# Mutating a minibinder against a Muribacter muris pseudouridine synthase

The target was a pseudouridine synthase from Muribacter muris, possibly a single domain of it. The site combined strands with neighboring loops and mixed hydrophobic with polar side chains. Every structure and outcome described here was computed rather than measured.

Target sequence: MKKSLVALAFLSASVFASSEPQVSQTIPQNAPVLRFGVVDTSNKIAQEVGLTYSIANKHHELCWTAFNLPFQMQNKVVEVFISPKAAQFTSAGATVAYSKDKKTHTITTMMPNRQETVGKCWRFDKNDPLGKYKVDIRVDDIIFPTQTFELVK

Starting binder, 66 residues: MTYEDKIQRLLLGLVSSDEEFDELMSNEEFKRAVLRAYRKTENPTDKAVFAYYYRQAERRLRERRQ

In silico complex, binder last:
Amino acid sequence: MKKSLVALAFLSASVFASSEPQVSQTIPQNAPVLRFGVVDTSNKIAQEVGLTYSIANKHHELCWTAFNLPFQMQNKVVEVFISPKAAQFTSAGATVAYSKDKKTHTITTMMPNRQETVGKCWRFDKNDPLGKYKVDIRVDDIIFPTQTFELVK
Amino acid sequence: MTYEDKIQRLLLGLVSSDEEFDELMSNEEFKRAVLRAYRKTENPTDKAVFAYYYRQAERRLRERRQ
């Protein structure tokens, strides 16, 4: 028995794929990301100056912002600071817990979600121990990589 | 202040009000500047921040075209 039928003829694959892309077609959908660093506020435009906070510089602030958060009214923010020596952390509207040796501080704050971001700044002074700090930041169930900064004179 | 200067401030998330944010994100020239910064940088964290701002601008500008 021989096969003798071939039917082929379709060529009107007018695939009118909508050329209207989704919102982020030229730029991929984003995962949450953390920006963390020391800023200098002495100029009209705040400038990132790295991860070294100079206590002698009254224009330094340690700041972070989490971007690409889900939209909601507010977020639970947990900051864990690990200091080189016994320290003290205070933050308005926050719950602060600390370890027996006072080298680990857990600061919990309910913060407004603004434009799918949350951010916070810290100021340090001469009463704060010098040296390297570690900072873990969580926003709701989103855990960011551990950050490090150094407090110097 | 140039758009390049404003883009540097945006890496830090420093916008003084929701109104200023909305005005900036509604500007076509600003959106194009953010895209240029996104394409230019090799820093993954900067790219993610610029991607955030581009999406915010796309959202606002799409709403205006309706």
């Amino acid at each position: 028995m021989k096969k003798s039928l071939v039917a082929l003829a379709f060529l009107s694959a007018s695939v009118f794929a909508s050329s209207e892309p989704q919102v982020s077609q030229t730029i991929p959908q984003n995962a949450p990301v953390l920006r963390f660093g020391v800023v200098d506020t002495s100029n009209k435009i705040a400038q990132e100056v790295g991860l070294t906070y100079s206590i002698a510089n009254k224009h330094h602030e340690l700041c972070w912002t989490a971007f690409n958060l889900p939209f909601q009214m507010q977020n639970k923010v947990v900051e864990v600071f690990i200091s080189p020596k016994a320290a003290q952390f205070t933050s308005a509207g926050a719950t602060v817990a600390y370890s027996k040796d006072k080298k680990t501080h857990t600061i919990t704050t309910m913060m407004p979600n603004r434009q799918e971001t949350v951010g916070k700044c810290w100021r340090f002074d001469k009463n704060d121990p010098l040296g390297k700090y570690k900072v873990d930041i969580r926003v709701d169930d989103i855990i960011f990589p551990t950050q490090t900064f150094e407090l110097v004179k | 202040m140039t758009y390049e200067d404003k883009i540097q401030r945006l890496l830090l998330g420093l916008v003084s009000s929701d109104e200023e944010f909305d005005e900036l994100m509604s500007n076509e020239e600003f959106k194009r500047a953010v895209l240029r910064a996104y394409r230019k940088t090799e820093n993954p964290t900067d790219k993610a921040v610029f991607a955030y701002y581009y999406r915010q601008a796309e959202r606002r500008l799409r709403e205006r075209r309706q």

In the starting model, binder helix 1 lay against target R35, V39, I45, A46 and E48. Helix 2 touched target Q115, helix 3 met I27, and helix 4 ran across V33 and F67 to the Q115–T117 loop. Each mutant was made from the best design so far, the incumbent, and compared with it.

## 1. F21S

F21S was predicted to be harmful. In helix 2, serine replaced the ring's packing against target Q115 with a hydrogen bond, while binder L12 lost its backbone hydrogen bond to target T65. The small polar group was apparently a poor substitute for a broad aromatic surface.

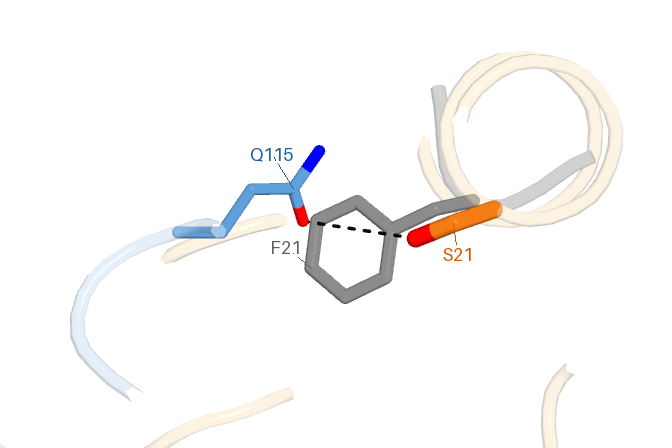
F21S beside target Q115, with the old side chain gray, the new one orange and target residues blue. These views use one predicted model apiece and draw its polar contacts as dashes; the text counts only contacts that most of the models share.

## 2. Y52R

Y52R was strongly disfavored by the calculation. This helix 4 tyrosine had rested against target F67, N68 and T117 and hydrogen-bonded to the Q115 backbone. The mutant had no reliable pose, suggesting that a flexible, charged side chain could not replace the ring.

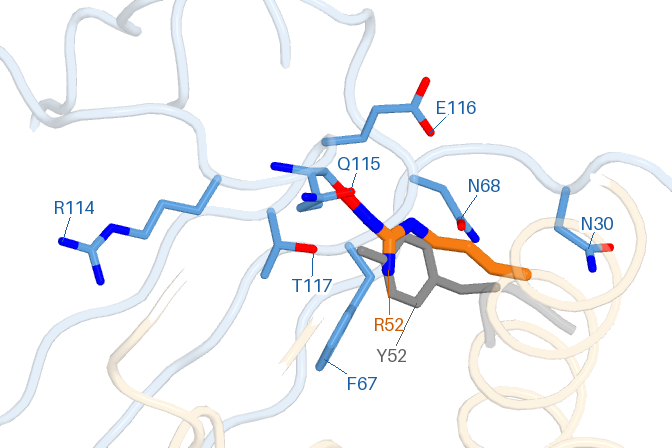
Y52R with target N30, F67, N68 and R114–T117.

## 3. R9E and V49I

R9E with V49I was expected to help, and this mutant became the incumbent. In helix 1, glutamate lay against target I45 as arginine had. In helix 4, the larger isoleucine kept target F67 and also reached R35. That added packing may have contributed, but neither mutation was tested alone.

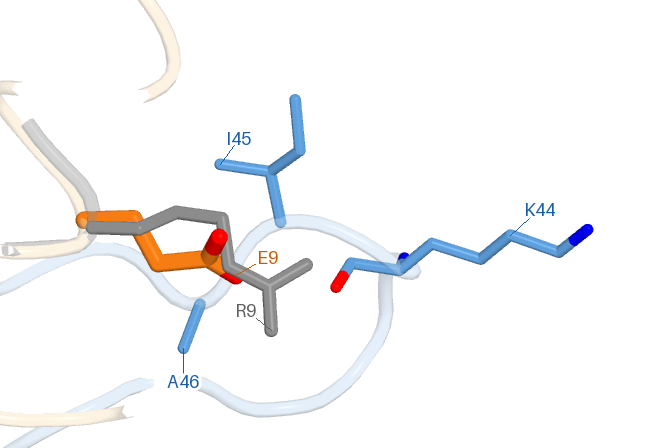
R9E with target K44, I45 and A46.

## 4. A48Q and Y52L

A48Q with Y52L was expected to give a much weaker binder. Within helix 4, Q48 kept target V33 but lost N30. L52 retained only target N68, giving up F67, T117 and the Q115 hydrogen bond. Losing the tyrosine was the likelier cause, though glutamine may have shared the blame.

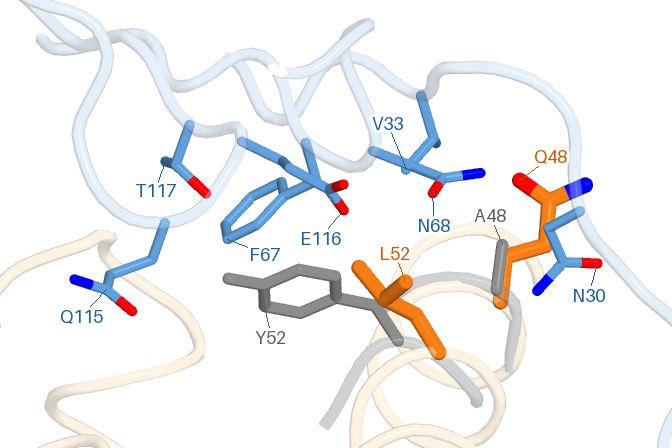
Y52L and A48Q with target N30, V33, F67, N68 and Q115–T117.

## 5. R55E

The calculation heavily disfavored R55E. In the incumbent, this helix 4 arginine hydrogen-bonded to target Q29 and the P28 backbone. Glutamate is shorter and cannot donate a hydrogen bond to a backbone carbonyl, which may explain why the mutant could not be placed with confidence.

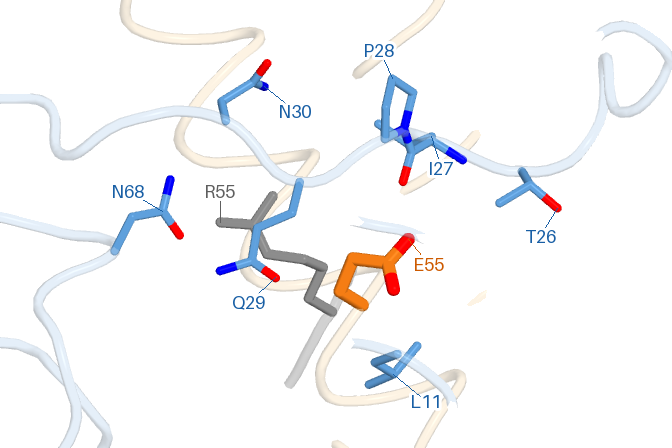
R55E with target residues including I27, P28, Q29 and N30.

## 6. K47R and Q56K

K47R and Q56K together were predicted to hurt. In helix 4, K47 had only grazed target N30, and arginine found no lasting contact. K56 lost the hydrogen bond to target E116 and merely brushed Q115, despite a charge that might have suited glutamate. Binder Y52 also left target F67.

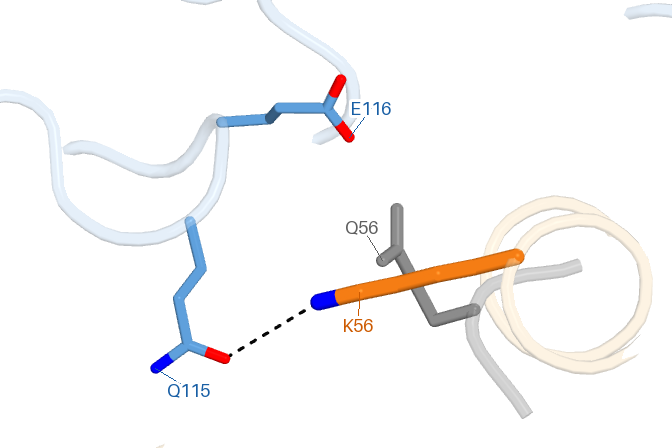
Q56K with target Q115 and E116.

## 7. Y52N

Y52N was expected to be a weaker binder. Asparagine touched and hydrogen-bonded to target N68 but missed the tyrosine's other partners, and binder Q56 and R60 lost their original hydrogen bonds. The penalty was milder than with arginine, perhaps because of the new polar contact.

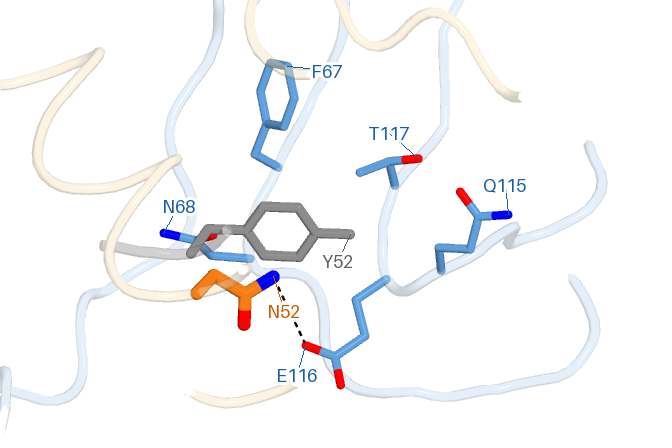
Y52N with target F67, N68 and Q115–T117.

## 8. T45I and Y53F

T45I combined with Y53F was disfavored by the calculation. Both helix 4 positions kept their target partners, V33 and F67 respectively, although each had shed a hydroxyl. Farther away, binder L12 lost target E48 and its backbone hydrogen bond to T65. The local contacts did not explain the decline.

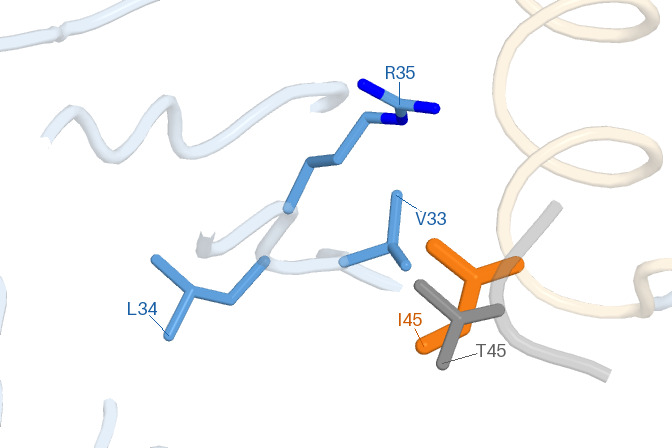
T45I with target V33, L34 and R35.

## 9. L11I and Y52L

L11I with Y52L was predicted to be very harmful, and no dependable pose emerged. L11, in helix 1, had only skimmed target R35 and F67, whereas Y52 had been well engaged. Suspicion again fell on removing the tyrosine, although leucine at 52 was never tested by itself.

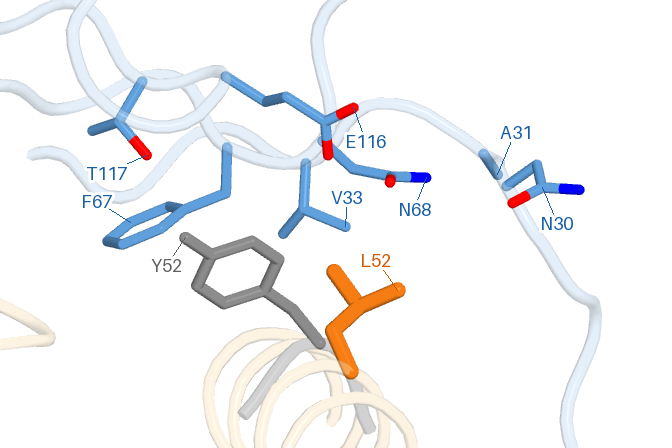
Y52L with target residues including V33, F67, N68 and T117.

## 10. R55H and Q56D

R55H and Q56D were jointly expected to hurt badly. The original side chains had bonded to target P28 and Q29 and to E116, respectively, and the mutant's placement was uncertain. Histidine probably lacked arginine's reach, and aspartate may have repelled target E116, but the effects could not be separated.

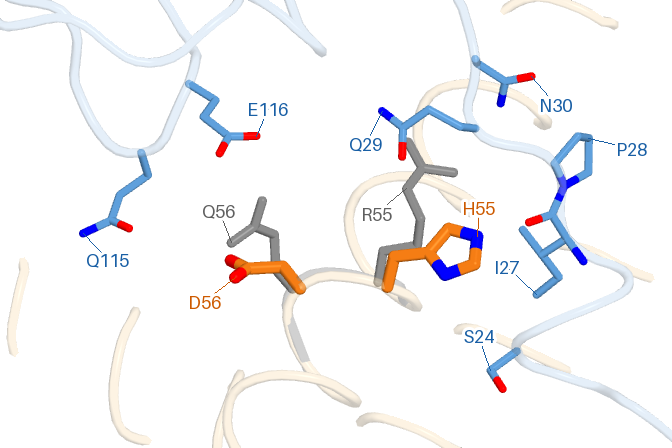
R55H and Q56D laid onto the incumbent's pose, with target residues including P28, Q29, Q115 and E116.

## 11. M1F

M1F was predicted to be harmless but no improvement, so the incumbent stayed. The terminal methionine had leaned on target I45, while phenylalanine made no persistent contact, and binder L12 lost target A46. The chain's tip seemed to contribute little.

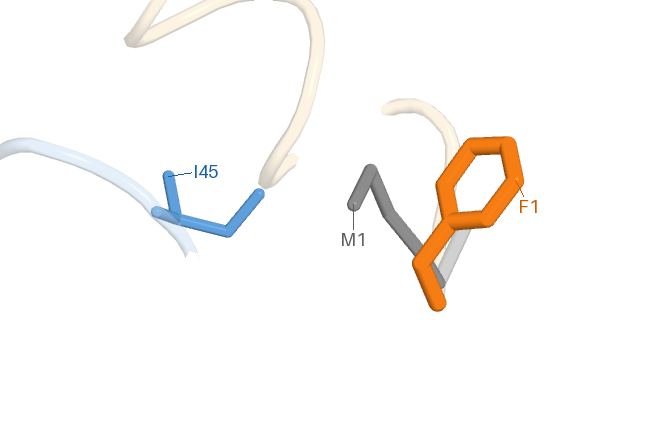
M1F beside target I45.

## 12. A51E and Q56N

The pair A51E and Q56N was expected to weaken binding. A51, in helix 4, had sat lightly against target I27, P28 and N30, where glutamate found no stable partner. The shorter N56 lost target E116 and only brushed Q115. The pose shifted, and binder F21, Y38 and T45 lost packing. Either mutation could have been responsible.

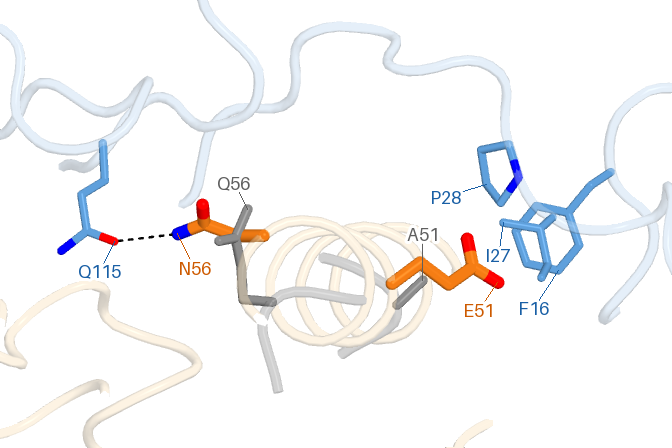
A51E and Q56N, with the old binder laid onto the new pose, and target F16, I27, P28 and Q115.

## 13. L11Y

The calculation disfavored L11Y. Where leucine had made only glancing contact, tyrosine packed against target R35 and hydrogen-bonded to E48. However, the binder moved, and its D46 lost the salt bridge to target R35. The local gains seemed to come at the expense of the wider interface.

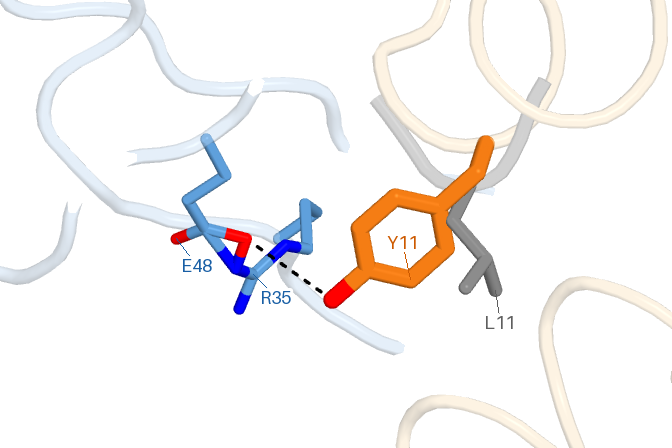
L11Y with target R35 and E48.

## 14. F50L

F50L was expected to be a much stronger binder and became the incumbent. Neither side chain at this helix 4 position made steady contact with the target. Elsewhere, binder L11 gained a backbone hydrogen bond to target R35 and M1 reached K44, while A48 lost N30. Leucine may have improved packing within the binder, but the contacts did not establish why it helped.

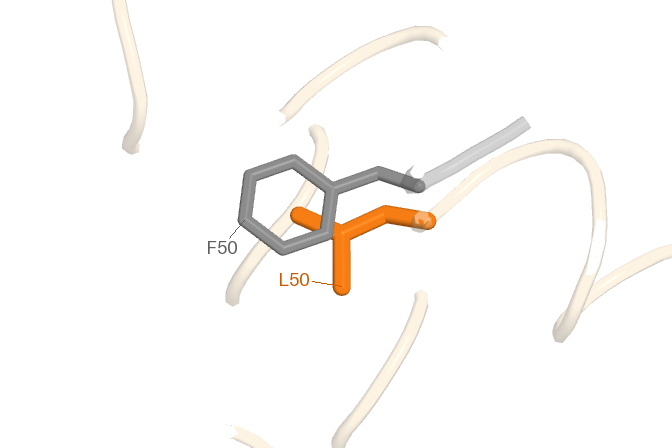
F50L, with no target residue close enough to be drawn.

## 15. L12E and S16E

L12E plus S16E was predicted to hurt severely. In helix 1, L12 had contacted target V39, Q47 and E48 and made a backbone hydrogen bond to T65; glutamate kept only Q47. Loop position 16 grazed target R114 before and after, and binder D46 lost its salt bridge. Placing an acid between hydrophobic V39 and acidic E48 on the target was the most plausible problem.

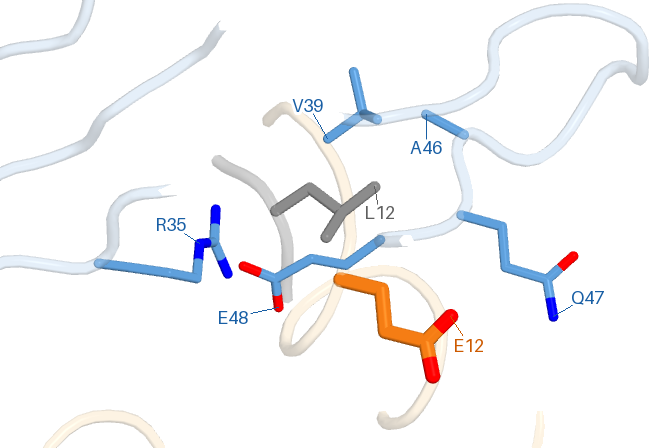
L12E with target R35, V39, A46, Q47 and E48.

## 16. D5E and L14R

D5E with L14R was favored by the calculation and became the incumbent. In helix 1, glutamate kept aspartate's contact with target I45. In the following loop, arginine packed against target A46, which leucine had only skimmed. Its longer side chain may have helped, though the credit belonged to the pair.

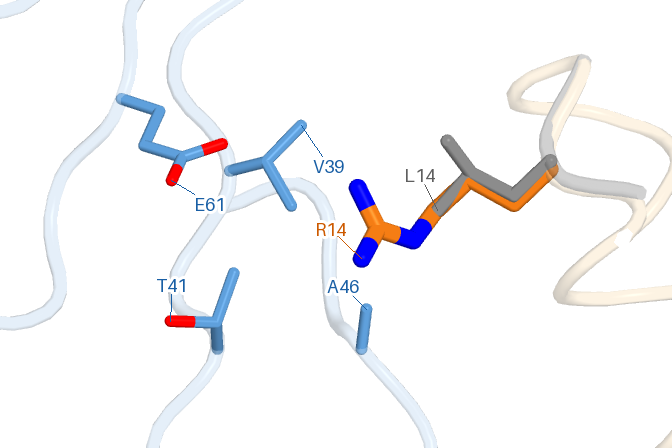
L14R with target V39, T41, A46 and E61.

## The best design

The mutant from trial 16 was the best overall, carrying D5E, R9E, L14R, V49I and F50L. It was expected to be a much stronger binder than the start, and its interface was predicted with confidence.

Final binder: MTYEEKIQELLLGRVSSDEEFDELMSNEEFKRAVLRAYRKTENPTDKAILAYYYRQAERRLRERRQ

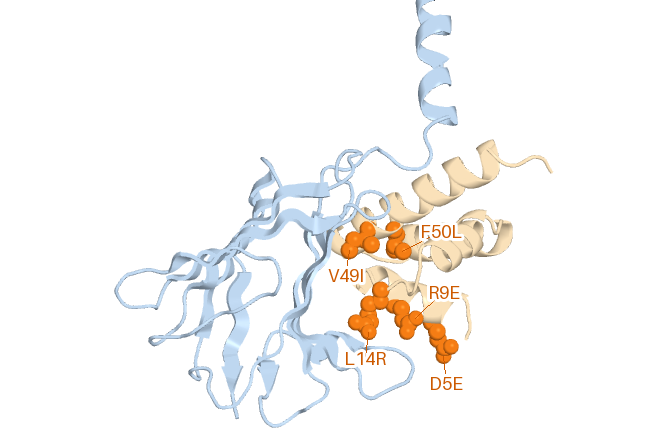
The final complex, target pale blue and binder pale orange, with side chains that differ from the start as orange spheres.

## What the target wanted

The predictions favored a helix 4 that combined hydrophobic packing with long polar side chains. Tyrosine at binder position 52 covered target F67, N68 and T117 while bonding to the Q115 backbone, and every mutant lacking it fared worse. Arginine at 55 suited the backbone of the target loop around P28. Glutamine at 56 was preferred opposite target E116, although its replacements all came with other mutations. Binder D46 and R59 supplied complementary charges for target R35 and E116, and I49 and Y53 lay against target F67.

Outside that helix, the models favored leucine at binder position 12 and phenylalanine at 21, and retained L35 and Y38 against target I27. Longer side chains at binder positions 5, 14 and 49 appeared in successful pairs. Leucine at 50 gave the clearest gain without any steady target contact.

The calculations argued against acids at binder positions 12 and 55, against replacing the aromatic rings at 21 and 52, and against a bulky tyrosine at 11. A new hydrogen bond was no guarantee of improvement: F21S, Y52N and L11Y each made one, yet each lost established contacts and was predicted to bind less well.